Redesigning a nanobody against an Acinetobacter DUF2171 protein

The target is a DUF2171 domain-containing protein from Acinetobacter.

Target sequence: MTTINVENIKSHADVIASCGTKVGEVDHLQGSDQIKLTKHGDGHHHLIPVSWVGEITDNKIVLTKDSQEVKDTWVEV

Starting nanobody, numbered sequentially along the chain: EVQLVESGGGLVQPGGSLRLSCAASGFSLKYAGLSWVRQAPGKGLEWIGTIYILGKTHYNPSLKSLVTISRDNSKNTLYLQMNSLRAEDTATYYCAAIVYGYDSSSGESAQYWGQGTTVTVSS

In silico complex, binder last:
Amino acid sequence: MTTINVENIKSHADVIASCGTKVGEVDHLQGSDQIKLTKHGDGHHHLIPVSWVGEITDNKIVLTKDSQEVKDTWVEV
Amino acid sequence: EVQLVESGGGLVQPGGSLRLSCAASGFSLKYAGLSWVRQAPGKGLEWIGTIYILGKTHYNPSLKSLVTISRDNSKNTLYLQMNSLRAEDTATYYCAAIVYGYDSSSGESAQYWGQGTTVTVSS
């Protein structure tokens, strides 16, 4: 059973979908279970659940979902 | 410079097996999404399968019983094992990679392709 240490989710870390596509950068943790991404070119932030994180290494957050799944289901704020 | 170089193609008899390799340079495979794609003569591209950064594999359902994708991060090489080959498997086989951080203008991901290796299945 793999456990993600949320303290390792740092501001400005690159967020990379499982397919290799960068989908954003961490702005901050929101609450205990959401990651707010920095503002995208459309002027909006996005929220993704901490549960999507598969690995944290070298200031990179690798998600278990590919970029299409991420963009289809993340929350715009 | 990012490069992908496929090898291992050639002539094989029906029912045979073949392992293709894709050697990567200029980036580490362990942080890339990696795919095999083929193109039969006069046809469009057909996706074979993908291995994601965390190691999960996905295959074209019509091919999944015949192929296995693997990688060796210590050799920076992607592999495609093909079994029970048929004449319709004659194609040029390409590897492709989505590589994070190699678009120098933005730090975004970029997609790269190899030159292909030709497999001919024939009596």

All structures and changes in binding described here come from computation, not measurement.

The first variant, I53M+L54W+S109G, is predicted to impair binding severely. In the nanobody's CDR2, Ile53 makes a backbone hydrogen bond with target Ser18 and packs against Ser18, Gly20 and Val62, while Leu54 covers target Gly54, Glu55, Val62 and Thr64. In CDR3, Ser109 hydrogen-bonds to the target backbone at Gly20 and Lys22. The variant cannot be placed reliably, and either crowding or the lost hydroxyl could be responsible. The starting design remains the reference, the best design so far.

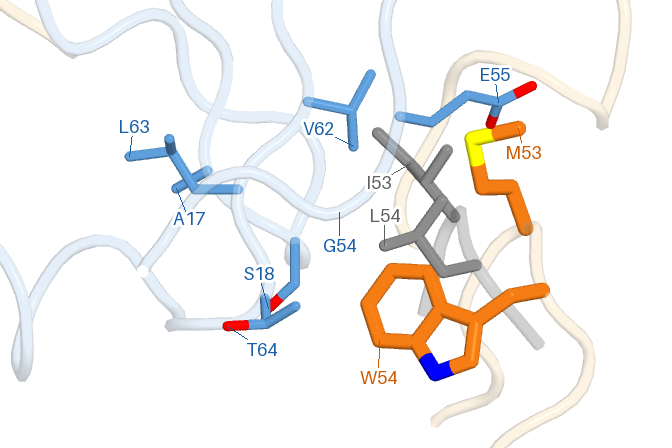
I53M+L54W laid onto the reference pose near target Ser18, Glu55 and Val62, with old side chains gray, new ones orange and target residues blue. Dashes in these pictures mark polar contacts in a single prediction; some don't hold up in repeat predictions, and the text doesn't count them.

K30R+H58D is predicted to improve binding and becomes the reference. In CDR1, Lys30 has no stable contact, whereas Arg30 forms a salt bridge with target Glu55, plausibly through its longer reach. Binder position 58 makes no lasting contact either way. The gain comes although binder Tyr31 lets go of target Thr57, and Tyr52 of target Asp66.

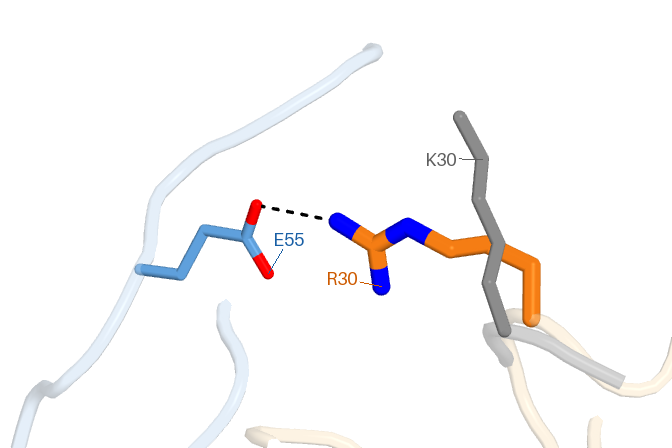
K30R beside target Glu55.

With G33L+I98V+S109N, predicted binding is greatly impaired. The reference's Gly33 makes a backbone hydrogen bond with target Cys19, and its Ile98 rests on target Gly20. Leucine may obstruct this close approach, and asparagine may not reproduce the bonds of Ser109, but no dependable complex emerges to test either idea.

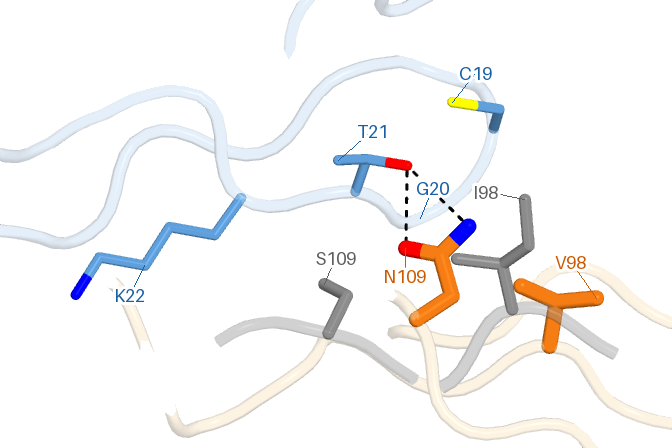
S109N and I98V near target Cys19 through Lys22.

E108A+S109K is also expected to impair binding sharply. The binder loses Glu108's glancing contact with target Lys22, Ser109's hydrogen bonds and packing, and Tyr100's packing against target Asp14. Neither new residue finds a steady partner. Lysine is probably too long to replace a hydroxyl held close to the target backbone.

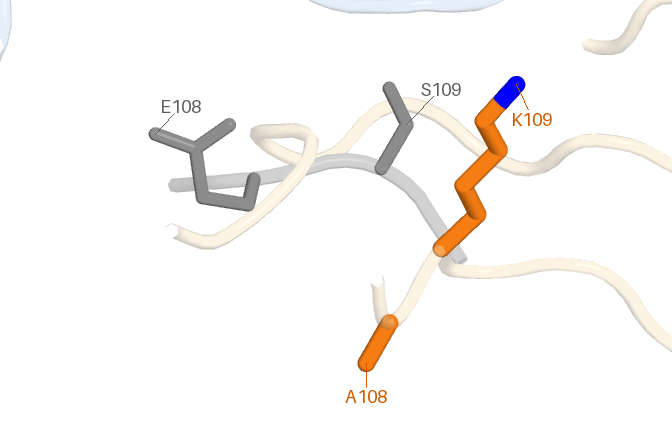
E108A+S109K, with the old binder laid onto the new pose.

L29I+I98H+V99S improves predicted binding, and all three substitutions are carried forward. In CDR3, His98 keeps the contact with target Gly20 and adds packing and a hydrogen bond to Thr21, a bond that isoleucine's side chain cannot make. Binder Ser99 grazes target Gly20, while Ile29 has no steady contact. Elsewhere, binder Tyr100 gains a backbone hydrogen bond with target Gly20 as Ile53 loses its packing there, and Tyr31 meets target Val62. The added hydrogen bonds may explain the gain, though no substitution is tested alone.

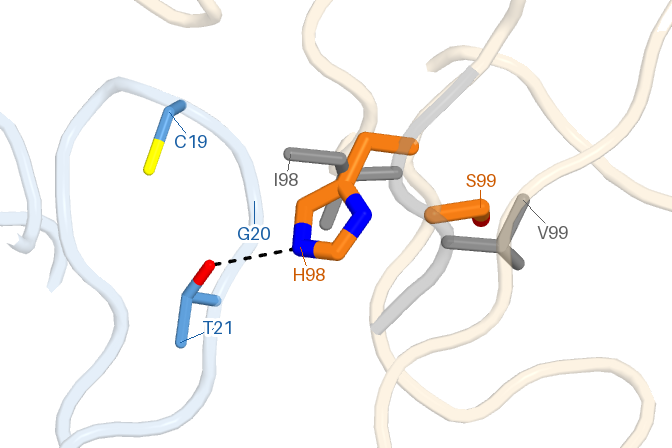
I98H and V99S beside target Cys19, Gly20 and Thr21.

G33E+S109T is predicted to impair binding severely. Both binder positions hydrogen-bond to the backbone of the target's Cys19 to Lys22 loop, where glutamate's side chain or threonine's extra methyl may find little room. The variant's placement is too uncertain to say which matters.

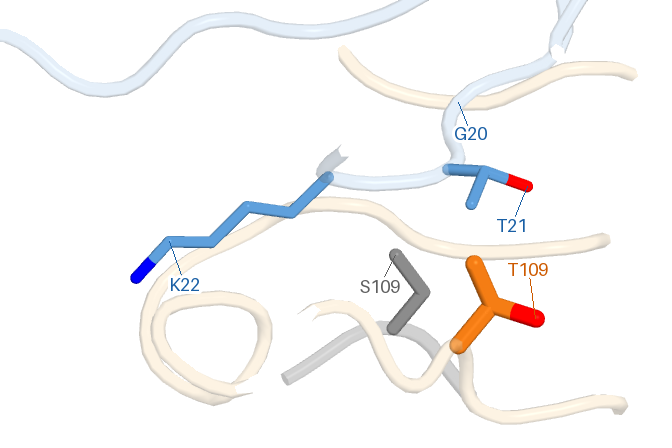
S109T laid onto the reference pose near target Gly20, Thr21 and Lys22.

L34N alone causes a large impairment in predicted binding. Binder Leu34 has no steady target contact, so lost contacts do not explain why the complex becomes uncertain. This position usually points into the nanobody core, where a polar asparagine could unsettle CDR1.

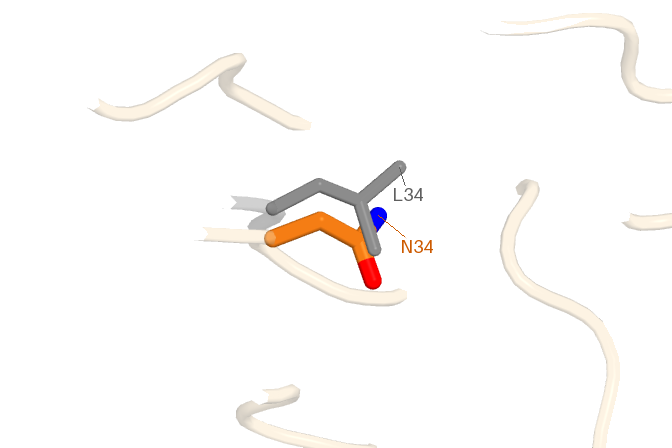
L34N in the nanobody.

I53V+L54V+H98S is expected to impair binding heavily. All three side chains shrink, which could loosen CDR2's packing on target Val62 and remove histidine's bond to target Thr21. No trustworthy pose is available to confirm this.

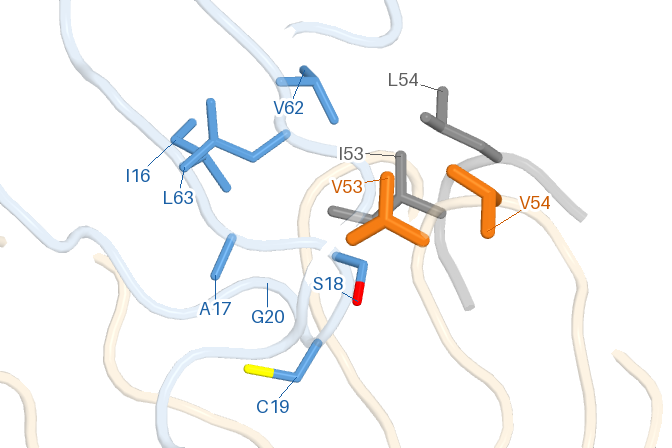
I53V and L54V near target Ser18, Gly20 and Val62.

By itself, L54V is enough to impair predicted binding severely. The binder again has no well-defined position. Valine is hydrophobic too, but it is shorter and branches nearer the backbone, so it probably cannot span the target patch from Gly54 and Glu55 to Val62 and Thr64.

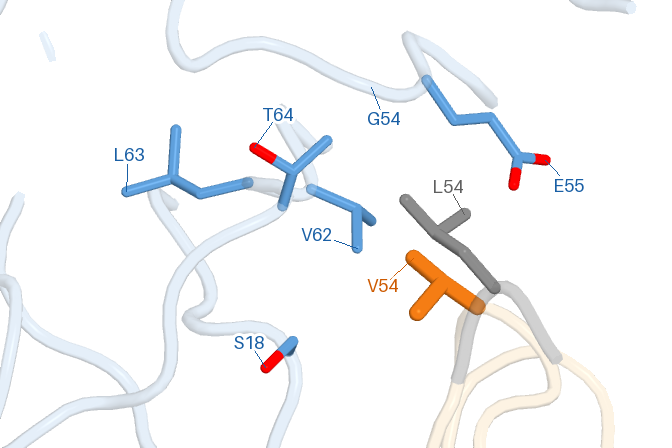
L54V facing target Gly54, Glu55, Val62 and Thr64.

I53Y+L54V is likewise predicted to impair binding greatly. A larger ring in place of the isoleucine that touches target Ser18 and Val62 does not compensate for the shortened neighbor, and the complex remains unresolved. Since L54V is damaging alone, tyrosine's own effect is unknown.

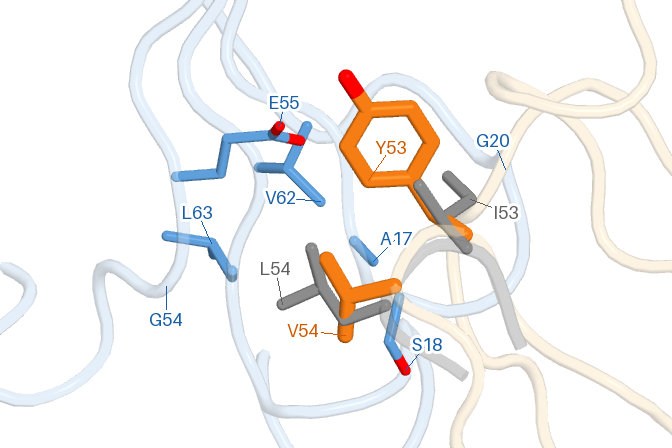
I53Y+L54V laid onto the reference pose near target Ser18, Glu55 and Val62.

I53P strongly impairs modelled binding. Proline lacks an amide hydrogen and restricts the backbone, so it may disrupt the main-chain bond with target Ser18 or reshape CDR2. This is an inference, as the variant yields no reliable complex.

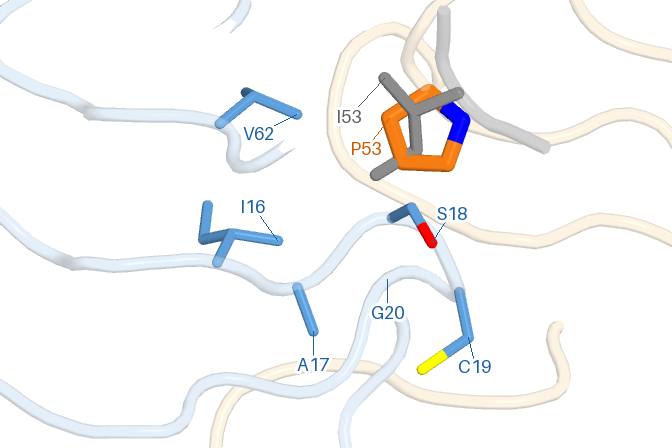
I53P beside target Ser18 and Val62.

G107Q is predicted to impair binding, though less drastically. This CDR3 position only brushes target Lys22 with either residue, so the contacts offer no explanation. The loop may benefit from glycine's flexibility.

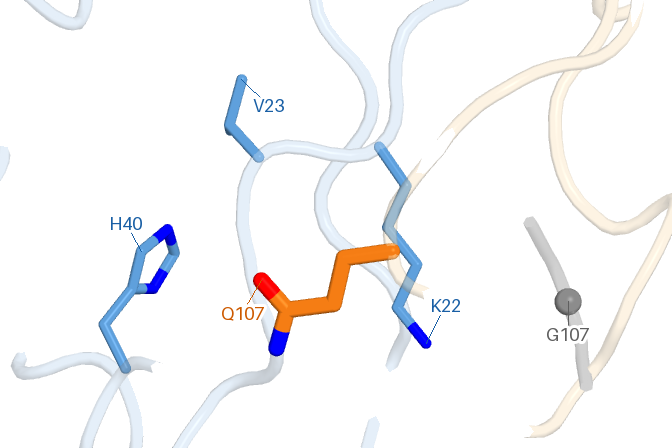
G107Q near target Lys22, Val23 and His40, with the old binder laid onto the new pose.

For Y52L+I53Q+Y100V, the prediction is severely impaired binding. In the reference, Tyr52 lies against target Ser18 and Cys19, while Tyr100 spans target Asp14, Ile16, Lys22 and Lys60 and hydrogen-bonds to Asp14. Removing both rings and making position 53 polar probably sacrifices much of the packing, although the new contacts cannot be assigned.

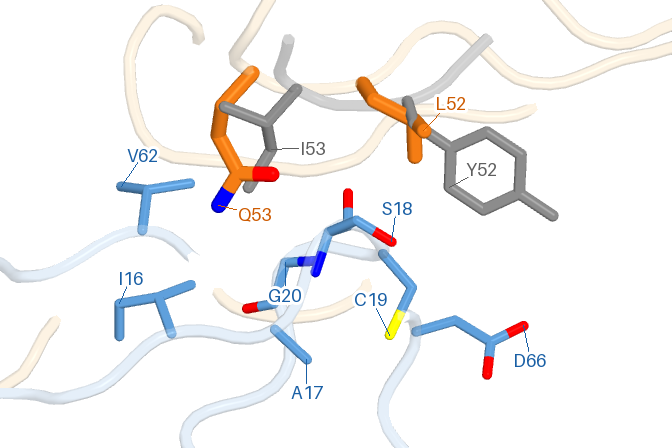
I53Q and Y52L near target Ser18, Cys19, Val62 and Asp66.

Y52F+I53Y+Y100M is also expected to impair binding greatly. Binder position 52 stays aromatic, but Met100 has no hydroxyl to offer target Asp14, and Tyr53 may crowd target Ser18 and Val62. No credible pose results, and the effects cannot be separated.

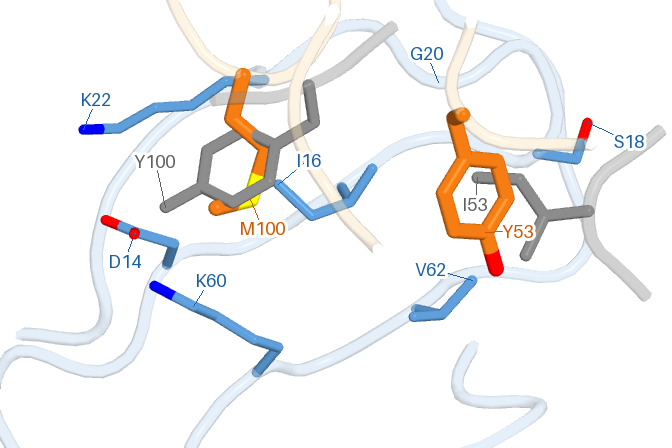
Y100M and I53Y near target Asp14, Ile16, Ser18 and Val62.

R30Q sharply impairs predicted binding. The salt bridge with target Glu55 disappears, and neutral glutamine makes no stable contact in its place. This single substitution supports a major role for binder Arg30. Because the original lysine also lacks the bridge, arginine's shape seems to matter along with its charge.

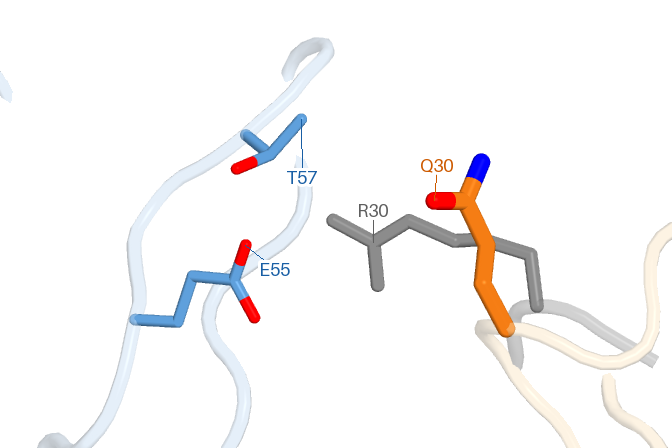
R30Q near target Glu55 and Thr57.

Q111D is predicted to improve binding and gives the new reference. Neither residue at this CDR3 position touches the target steadily, so direct contact does not account for the gain. An effect on loop conformation or overall charge is possible.

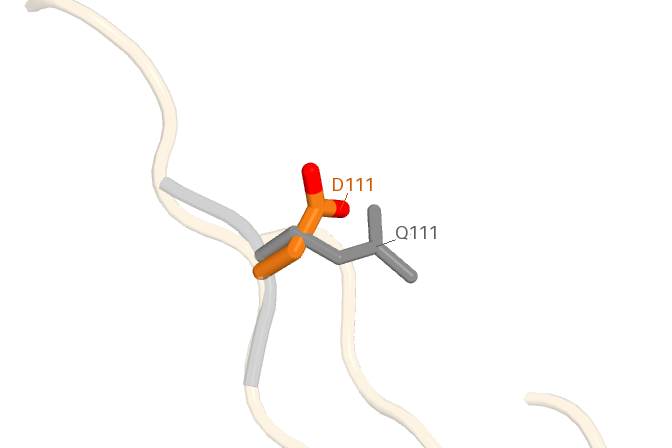
Q111D in the nanobody.

Y52R+H98N+Y100H impairs computed binding by a wide margin. Binder Arg52 gains a salt bridge with target Asp66 but leaves Cys19. Asn98 keeps the hydrogen bond to target Thr21 but loses histidine's packing on Cys19 and Thr21. His100 loses target Asp14 and the backbone bond with Gly20, and Ser109 no longer bonds to target Lys22. These losses apparently outweigh both the bridge and a new hydrogen bond from binder Tyr31 to target Asp58.

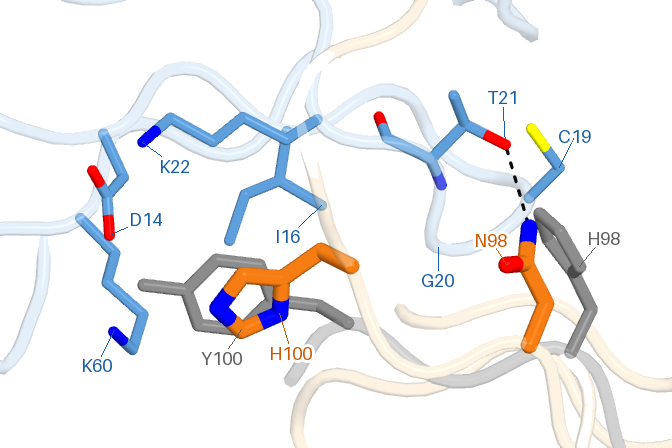
Y100H and H98N near target Asp14, Gly20, Thr21 and Lys22.

Y31D+S99R+Y100F is predicted to impair binding severely. In the current reference, Tyr31 packs against target Ile16, Lys60 and Val62 and bonds to the Thr57 backbone. Asp31 trades all this for a salt bridge with target Lys60. Binder Arg99 only skims target Gly20 and Thr21, and Phe100 retains just a faint contact with Gly20. Again, a new charge pair seems poor compensation for a tyrosine's packing and hydrogen bonding.

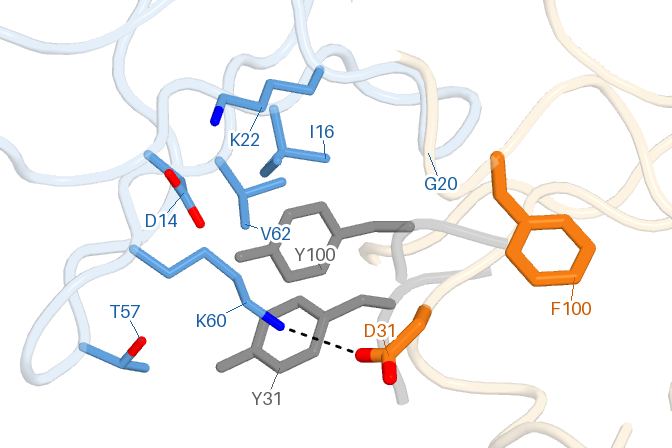
Y100F and Y31D near target Asp14, Ile16, Thr57 and Lys60.

G33D greatly impairs predicted binding. The binder cannot be positioned with confidence, as with the variants carrying leucine or glutamate here, but this time the substitution stands alone. The backbone bond to target Cys19 probably requires an approach too close for such side chains.

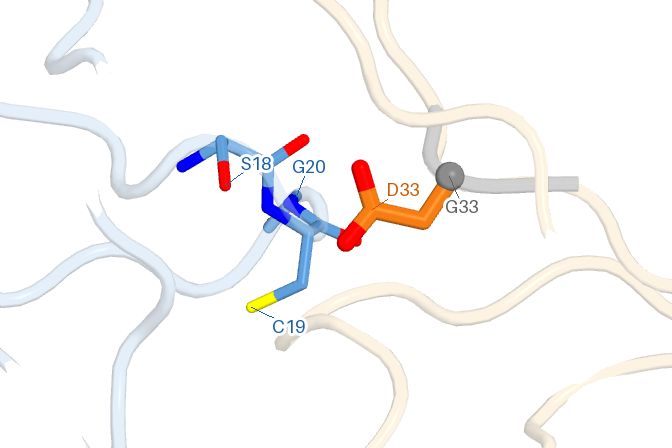
G33D laid onto the reference pose near target Ser18, Cys19 and Gly20.

The best design overall carries L29I+K30R+H58D+I98H+V99S+Q111D. It has a confidently modelled interface and is predicted to bind far better than the starting nanobody.

Final sequence: EVQLVESGGGLVQPGGSLRLSCAASGFSIRYAGLSWVRQAPGKGLEWIGTIYILGKTDYNPSLKSLVTISRDNSKNTLYLQMNSLRAEDTATYYCAAHSYGYDSSSGESADYWGQGTTVTVSS

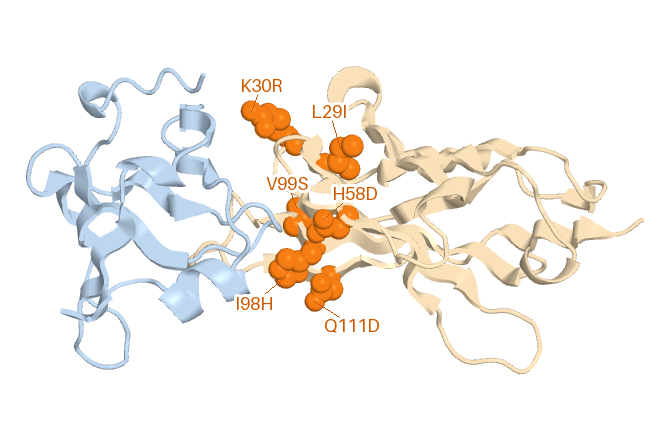
The final complex, with the target pale blue, the binder pale orange and side chains that differ from the start as orange spheres.

The predictions favor a binder that fits closely along the target's Ser18 to Lys22 loop and hydrogen-bonds to its backbone. On the nanobody, this means glycine at 33, isoleucine at 53 and a small serine at 109, with Tyr52 packed alongside and His98 bonding to target Thr21. Over the neighboring target strands, they favor binder Leu54 against Val62 and Thr64, binder Arg30 paired with Glu55, and tyrosines at 31 and 100 that combine broad packing with hydrogen bonds. Away from direct contact, they prefer Leu34 and Asp111 in the binder.

Single substitutions argue most clearly against aspartate at 33, asparagine at 34, proline at 53, the shorter valine at 54 and neutral glutamine at 30, and less strongly against glutamine at 107. The preferences at 31, 52, 98, 100 and 109 rest on combined substitutions and are less certain, but they suggest keeping aromatic packing and existing hydrogen bonds rather than trading them for a new salt bridge.